# Reading the interface between a minibinder and a fungal SIS domain protein

The starting design is a helical minibinder of 78 residues that lays its second and third helices against an SIS domain-containing protein from Dothideomycetes. All structures and binding outcomes here are computed, not measured.

Target sequence: MTEGTRLLSRAVNVLSTAATALAQVSVLYETDPVAREGLLHAVELVTSLNEAGGKLIICGVGKSGLVGQKMVATMKSLGIGSSFMHAAEAIHGDLGDIRKNDAIMFISYSGKTGELMALLDHIPAHTPIIAVTSHTHPSNCMLLNERPDAILLPAPIHELEEVSFGVCAPTTSTTVTIAVGDMLALTVAEAMHQEETKSVFKKNHPGGAIGAKTRRLNNDTKEVSVSKHDGMITPPAV

Starting design: MTLQELLRQLQEAQRELRELGVLSPQYAEAVEKIAAALREVMASGDIPPESRERIVLAVEATLGQVQYNIRRERERRA

This is the structural model for those sequences.
Amino acid sequence: MTEGTRLLSRAVNVLSTAATALAQVSVLYETDPVAREGLLHAVELVTSLNEAGGKLIICGVGKSGLVGQKMVATMKSLGIGSSFMHAAEAIHGDLGDIRKNDAIMFISYSGKTGELMALLDHIPAHTPIIAVTSHTHPSNCMLLNERPDAILLPAPIHELEEVSFGVCAPTTSTTVTIAVGDMLALTVAEAMHQEETKSVFKKNHPGGAIGAKTRRLNNDTKEVSVSKHDGMITPPAV
Amino acid sequence: MTLQELLRQLQEAQRELRELGVLSPQYAEAVEKIAAALREVMASGDIPPESRERIVLAVEATLGQVQYNIRRERERRA
């Protein structure tokens, strides 16, 4: 095998490793009850807060901070209220940016990022938290041990970058984390579109029985799982 | 290749990587989760076609990478 052939094989393996990680995370969200429940709860939370005029505040440190800023940009482009909070600046007054209808997303691959753990005691108990982390079980994540009501969104990788590539640089892990964020953003955007479509339909047929029942259903939807209305909608076939 | 043969190759590759001493516990767990998903596809006719395709793709990607890691470790030791 030539030296050039070995170089290209290792280069392609970087892409293959990321693709394998994404495929495995896809199966995780297909089959794992914890991941599936976390995603459903996160979509419901973000859809609801956006309708109430709130925003999703995304917080991360270092490269997770850069990923968080990308997520904020994606959320904004889809009409989802969002802002980035620097962990270090939050201690110096940025915690005041947290409003009544807001939620916070922490991006912490380890689930124990010191700067984020320090913020937990300062976040109001009623403010919902989403944790994007490498852990697939809440018991393995220190953030969730400290805040057990937080929503878990797993973004695991099968092989640490040090093992895959001989360096500790976040590569596969940031790719998977971005993809999980994209999955959430696009799913929320679709859920909001379905709600807007239902609302437009009701307004266009105000005198019918559907209009009257819709007002009652809006009052009674607290009993019905939002996932049954949102999670059962299948995209058009391609 | 049949799904039974695909599963057999994945399990054999995992065993081989473990014997080389380079299979971490989290990697082994990830491989076992993918293998379990494939067994469910093989055992049930009720799996939607899209889900079947995703699971098979994930198994094929995982097998290819385990085999790459085996070859690379053997080249390192040579």

Binder helix 3 follows a helical stretch of the target: Tyr68 rests on target Asn13, Ala61 on Thr20, Ala58 on Ala23 and Ile55 on Val27. Binder Thr62 hydrogen-bonds to target Gln24, while binder Ser51 and Arg54 engage target Glu30. Binder Gln65 links target Thr17 to His158, in a loop beside Glu159. From binder helix 2, Tyr27 and Ala30 touch that histidine, and Ile34 meets target Gln24 and Val27.

Each design is compared with the reference, the best design so far.

## Design 1: A30S

Binder Ala30, in helix 2, lies against target His158. Does A30S improve recognition of the target?

Result: Yes, predicted recognition improves, and this becomes the reference. Serine keeps the contact, and binder Tyr27 now also touches target Glu159. A small polar residue may suit this spot, though the hydroxyl shows no steady hydrogen bond in this design.

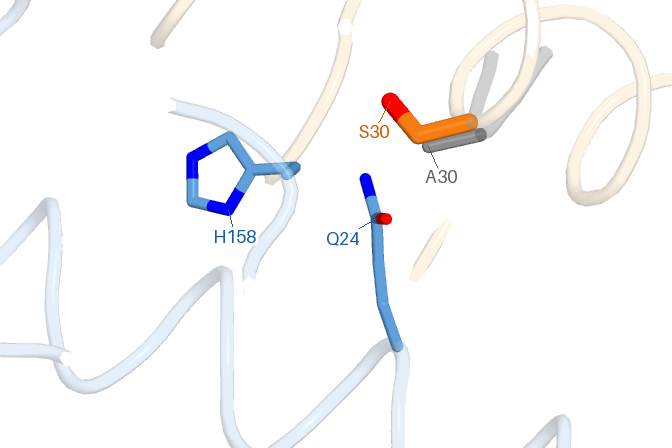
A30S beside target Gln24 and His158, with the old side chain gray, the new one orange and target residues blue. Here and below, any dashes link polar atoms that lie close in one sampled model; the text counts only contacts that most of the models share.

## Design 2: Y27L

Binder Tyr27, in helix 2, leans on target His158 and Glu159. Is the Y27L variant likely to gain or lose affinity?

Result: It is predicted to gain affinity, and Y27L is kept. Leucine touches His158 and forms a backbone-to-backbone hydrogen bond with it. Binder Ser30 gains a hydrogen bond to target Gln24, while binder Gln26 loses one to target Ile157. The smaller side chain may let helix 2 settle closer.

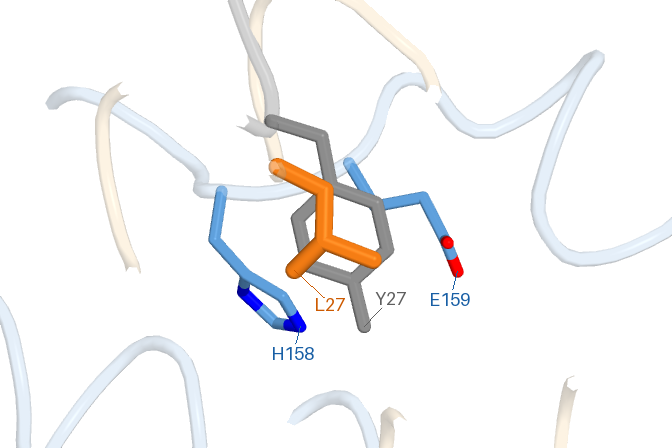
Y27L beside target His158 and Glu159.

## Design 3: E53Q, N69K, I70V and R72Q

In binder helix 3, Asn69 hydrogen-bonds to target Glu159 and Arg72 to the backbone of target Ser164. Binder Glu53 and Ile70 make no lasting contact. Gain, loss or no change from E53Q, N69K, I70V and R72Q together?

Result: A predicted gain, and all four enter the reference. Lys69 lies against Glu159 and forms a salt bridge, while the other new residues have no steady partner. Binder Gln26 regains target Ile157 and touches His158. The charge pair is a plausible cause, but this design cannot separate the substitutions.

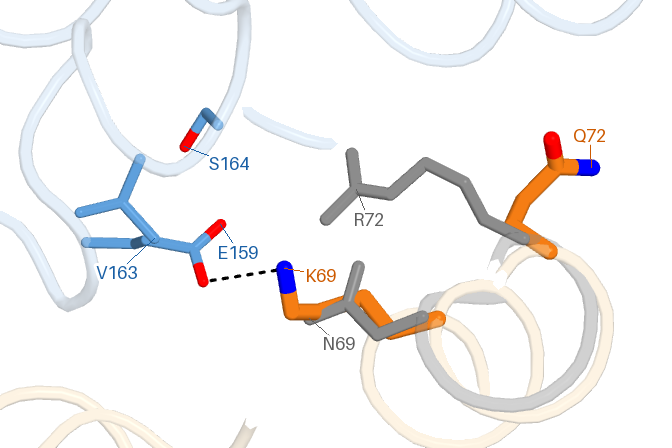
N69K and R72Q near target Glu159, Val163 and Ser164.

## Design 4: Q65N

Binder Gln65, in helix 3, hydrogen-bonds to target Asn13, Ser16, Thr17 and His158. Is it true that Q65N would impair recognition?

Result: True, predicted recognition is impaired, so Gln65 stays. Asparagine holds Thr17 and His158 but loses Asn13 and Ser16. The same amide on a shorter side chain probably cannot span the site.

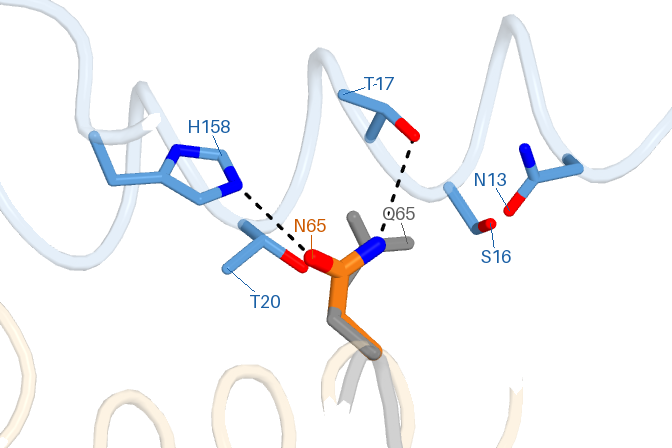
Q65N among target Asn13, Ser16, Thr17, Thr20 and His158.

## Design 5: S51A

Binder Ser51, in helix 3, touches target Glu30 and hydrogen-bonds to it. Is binding enhanced by S51A?

Result: No, predicted binding is essentially unaltered, and the reference keeps serine. Alanine retains the contact without the hydrogen bond, suggesting that this bond adds little.

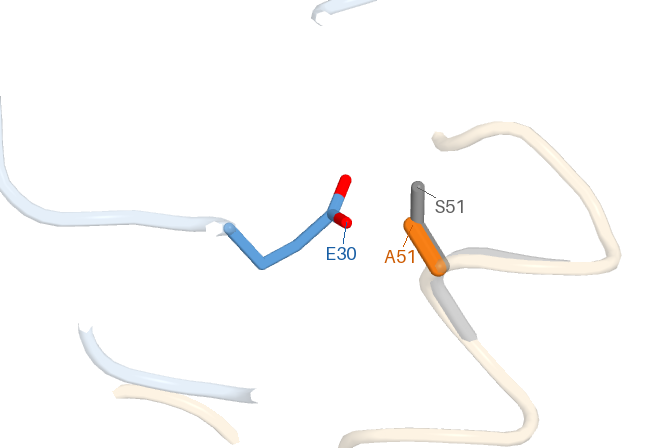
S51A beside target Glu30.

## Design 6: L27H, I55D, A61S and Q65S

Binder Leu27 meets target His158, Ile55 covers target Val27, Ala61 sits on target Thr20, and Gln65 links the target's helix and loop. What impact do L27H, I55D, A61S and Q65S have on binding strength?

Result: Predicted binding strength falls sharply, and the reference stands. No reliable bound arrangement emerges, so new contacts cannot be described. A charge facing valine and a much shorter residue at position 65 are both suspects, but neither is isolated.

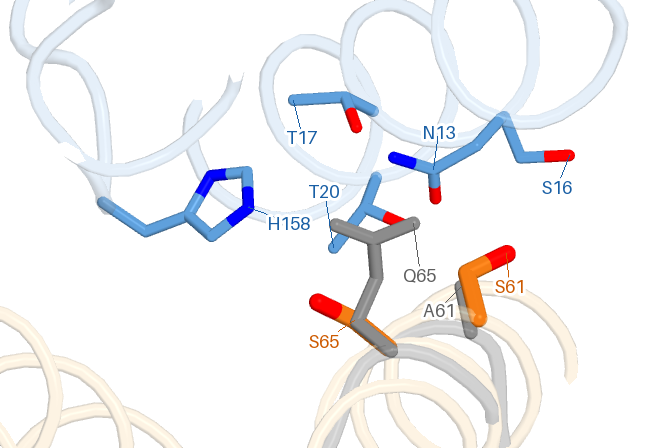
Q65S and A61S with target Asn13, Ser16, Thr17, Thr20 and His158.

## Design 7: R54K

Binder Arg54, in helix 3, forms a salt bridge with target Glu30. Does R54K confer improved recognition?

Result: No, predicted recognition worsens, and arginine is retained. Lysine still makes the salt bridge, so the contacts do not explain the loss. Arginine's reach and broad guanidinium group may offer better geometry.

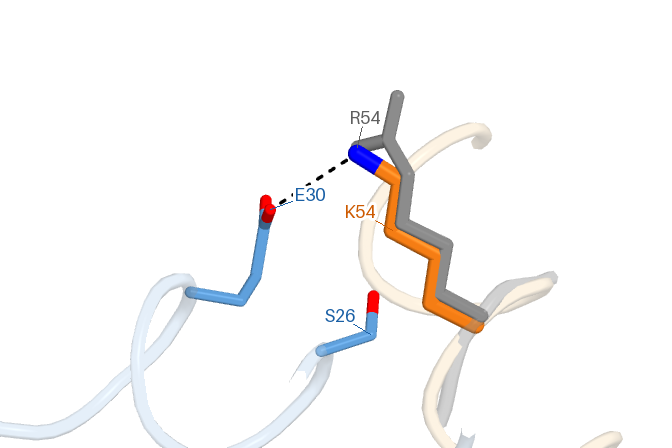
R54K near target Ser26 and Glu30.

## Design 8: L27R

Binder Leu27 rests against target His158, their backbones hydrogen-bonded. Should we expect L27R to gain or lose affinity?

Result: A large loss is predicted, so leucine stays. Arginine trades the His158 contacts for a salt bridge with target Glu159, and binder Lys69 no longer nestles against that glutamate. The new charge pair apparently cannot repay the lost fit.

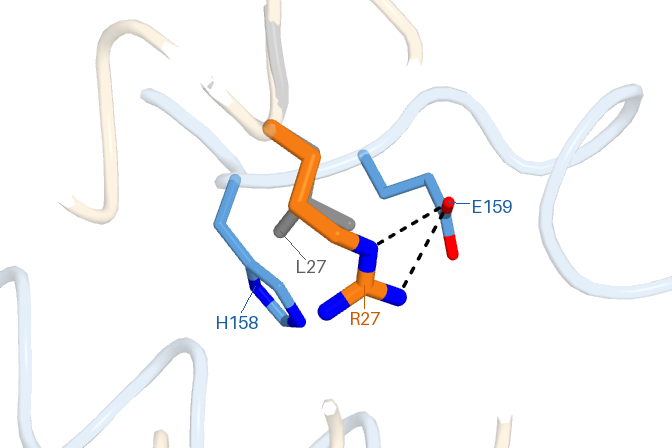
L27R beside target His158 and Glu159.

## Design 9: A58L

Binder Ala58, in helix 3, sits against target Ala23. Gain, loss or no change from A58L?

Result: A large predicted loss, and Ala58 remains. The binder can no longer be placed on the target with confidence. Facing alanines let helices approach closely, and leucine probably wedges them apart.

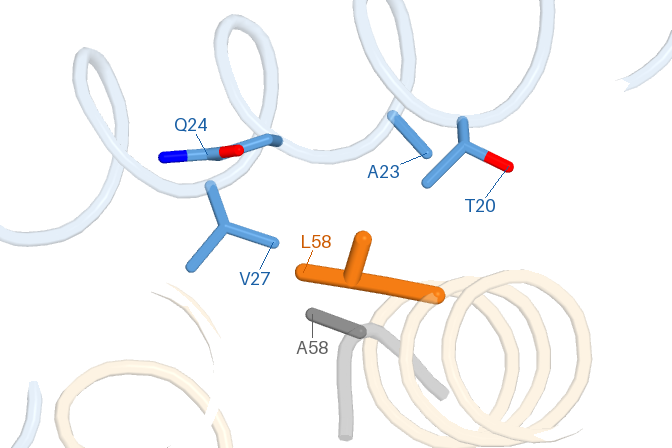
A58L among target Thr20, Ala23, Gln24 and Val27.

## Design 10: I55M

Binder Ile55, in helix 3, makes a hydrophobic contact with target Val27. Is it true that I55M would impair recognition?

Result: True, modelled recognition is impaired, and the reference is unchanged. Methionine still touches Val27, so no lost contact accounts for this. Branched, less flexible isoleucine may simply fit better.

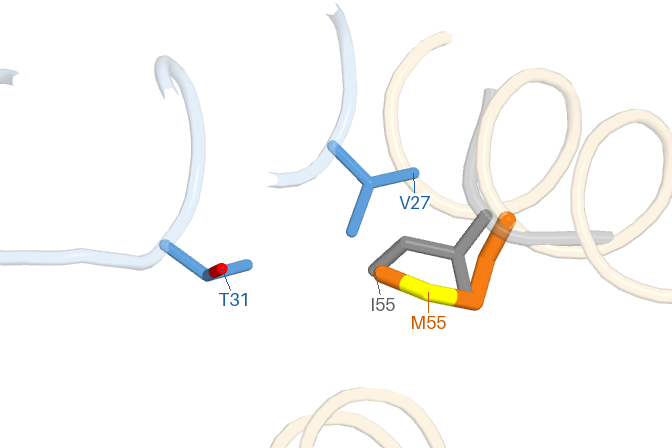
I55M near target Val27 and Thr31.

## Design 11: Q65E

The amide of binder Gln65 can both donate and accept hydrogen bonds among target Asn13, Ser16, Thr17 and His158. Is binding enhanced by Q65E?

Result: No, predicted binding is diminished, and glutamine stays. Glutamate hydrogen-bonds only to target Thr20 and His158, and binder Leu27, Ala61 and Lys69 lose contacts. Its side chain cannot donate hydrogen bonds and lies near target Glu159, which probably repels it.

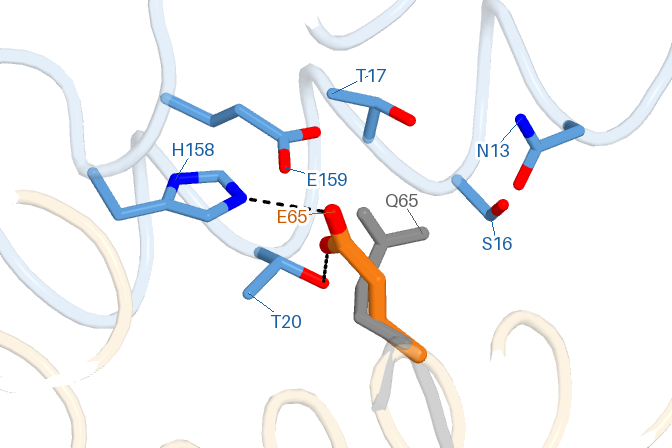
Q65E among target Asn13, Ser16, Thr17, Thr20, His158 and Glu159.

## Design 12: Q26E, S30L, Q72R and E75R

In binder helix 2, Gln26 lies along target Ile157 to Leu160, and Ser30 contacts target Gln24 and His158. In helix 3, Gln72 has no steady partner and Glu75 grazes target Met1 and Arg6. How do Q26E, S30L, Q72R and E75R affect binding strength?

Result: Computed binding strength drops steeply, and none is kept. Binder Leu30 touches target Gln24, Leu28 and His158 without serine's hydrogen bond, and Arg72 pairs with target Glu159. Binder Glu26 and Arg75 make no lasting contact. Elsewhere helix 2 gains contacts while helix 3 loses some, suggesting a shifted binder, though no single substitution can be blamed.

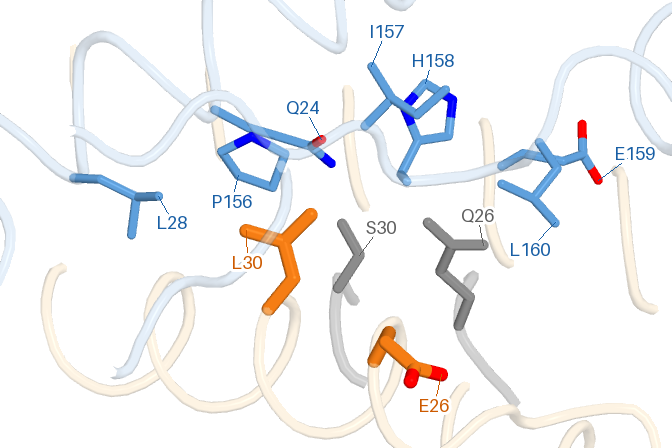
S30L and Q26E near target Gln24, Leu28 and the loop from Pro156 to Leu160.

## Design 13: V41A

Binder Val41, in helix 2, has no persistent contact with the target. Does V41A improve recognition?

Result: Yes, predicted recognition improves, and V41A joins the reference. Alanine makes no steady contact either, so the interface offers no explanation. The binder's own helices may fit together differently.

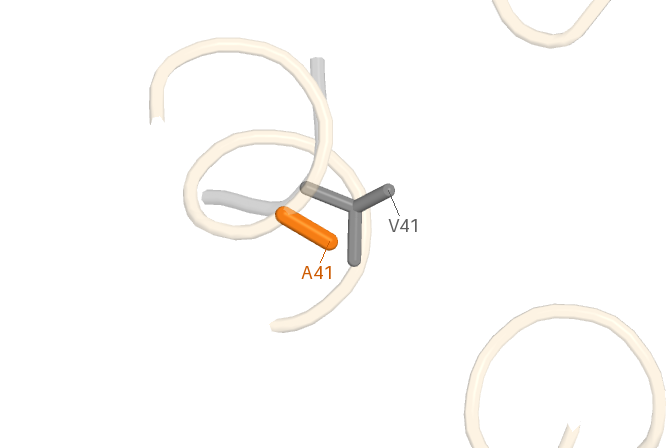
V41A, with no target residue close enough to be drawn.

## Design 14: R54Y

Binder Arg54 pairs its positive charge with target Glu30. Is R54Y likely to gain or lose affinity?

Result: It is predicted to lose a great deal, and Arg54 stays. Tyrosine touches Glu30 without a salt bridge, and binder Leu27 slips off target His158. Given lysine's milder loss, both charge and shape seem to matter.

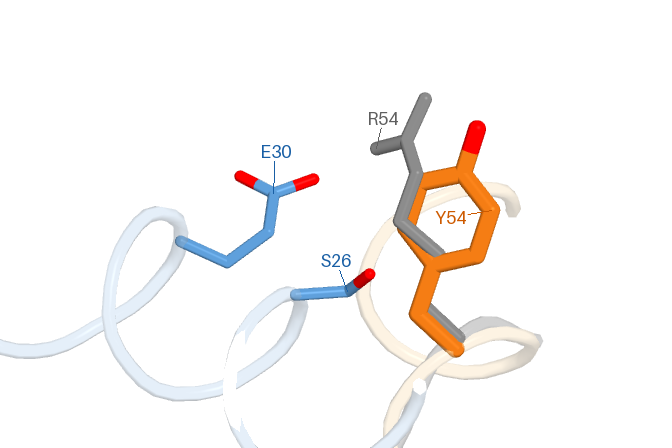
R54Y near target Ser26 and Glu30.

## Design 15: I34E

Binder Ile34, in helix 2, rests on target Val27. Gain, loss or no change from I34E?

Result: A large computed loss, so isoleucine remains. Glutamate touches target Gln24 instead, probably giving up hydrophobic cover on Val27 while bringing an unpaired charge into the interface.

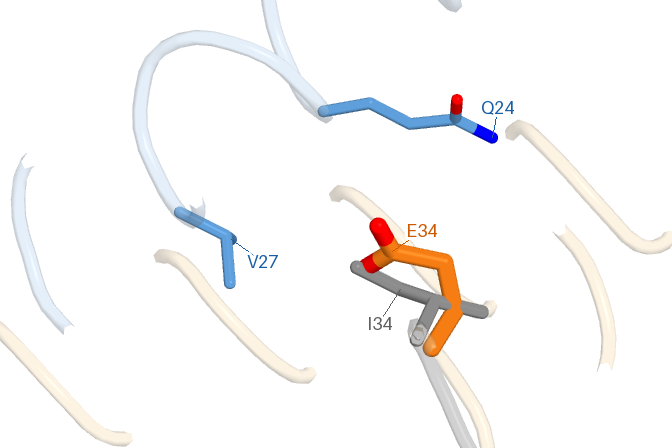
I34E beside target Gln24 and Val27.

## Design 16: Q26Y, L27M, A37P and K69Q

Binder Gln26 hydrogen-bonds to the backbone of target Ile157 and Leu160. Binder Leu27 touches target His158, Ala37 brushes target Val27, and Lys69 pairs with target Glu159. Is it true that Q26Y, L27M, A37P and K69Q would impair recognition?

Result: True, predicted recognition is severely impaired, and the reference holds. Tyr26 touches Leu160 without the backbone bonds, Met27 keeps His158, Pro37 meets Val27, and Gln69 replaces the salt bridge with a hydrogen bond. Weakened loop contacts and a proline within helix 2 could each contribute.

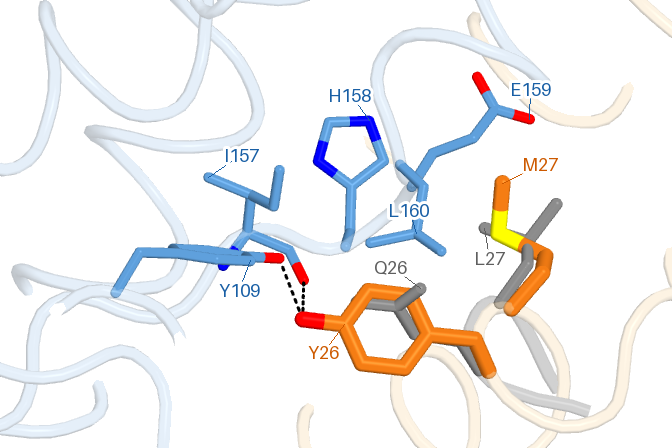
Q26Y and L27M near target Tyr109 and the loop from Ile157 to Leu160.

## Design 17: K69H

Binder Lys69, in helix 3, forms a salt bridge with target Glu159. Is binding enhanced by K69H?

Result: No, predicted binding is greatly diminished, and lysine stays. Histidine, usually neutral, touches Glu159 and hydrogen-bonds to it. Binder Gln26 also loses much of its hold on the loop, so the damage probably extends beyond the missing charge.

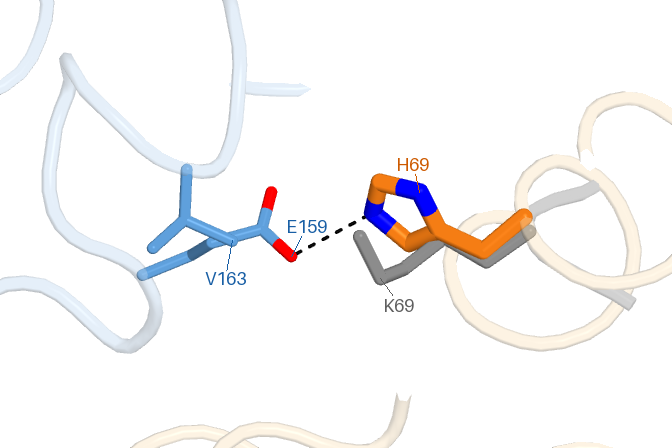
K69H beside target Glu159 and Val163.

## Design 18: K69Y

Binder Lys69 offers target Glu159 both a positive charge and a long chain to lie against. What impact does K69Y have on binding strength?

Result: Predicted binding strength decreases, and the reference keeps Lys69. Tyrosine only skims target His158, Glu159 and Ser164. Binder Ser24 gains a hydrogen bond to Glu159, while binder Gln26 loses one to target Leu160. Again, a neutral residue seems a poor replacement for the charge.

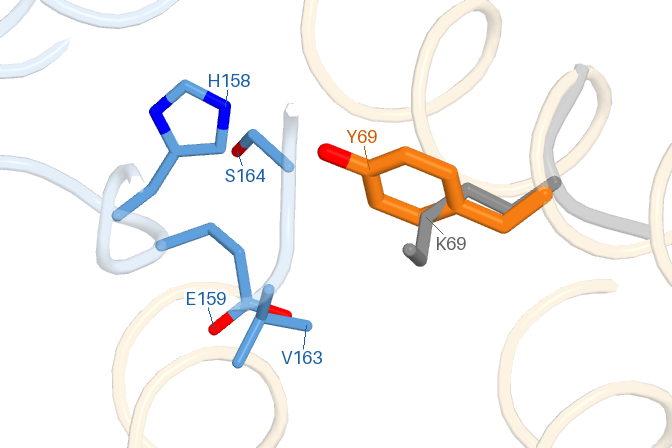
K69Y near target His158, Glu159, Val163 and Ser164.

## The best design and what the target wants

Design 13 is the best overall, carrying Y27L, A30S, V41A, E53Q, N69K, I70V and R72Q. It is predicted to bind far better than the starting design, and its interface is modelled with confidence.

Final design: MTLQELLRQLQEAQRELRELGVLSPQLAESVEKIAAALREAMASGDIPPESRQRIVLAVEATLGQVQYKVRQERERRA

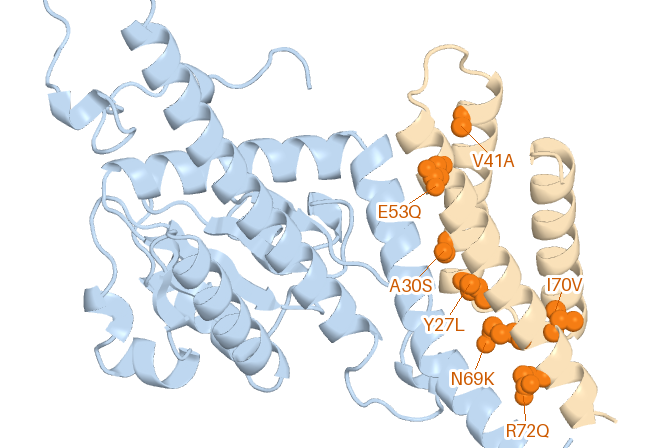
The final complex, with the target pale blue, the binder pale orange and side chains that differ from the start as orange spheres.

Along the target's helical surface, the predictions favor a small residue at binder position 58 and branched hydrophobic residues at 34 and 55 around target Val27. They favor glutamine at 65, long and neutral enough to link helix and loop. Binder Ala61, Thr62 and Tyr68 also line this surface, but none is varied alone.

At the target's loop, they favor leucine at binder position 27 and serine at 30, with binder Gln26 holding the loop's backbone. Positive charges flank the interface: binder Arg54 for target Glu30, and binder Lys69 for target Glu159. The hydroxyl of binder Ser51 appears dispensable.

The predictions argue against bulk at binder position 58, acidic residues at 34 or 65, a shorter amide at 65, arginine at 27, and aromatic replacements for the charges at 54 and 69.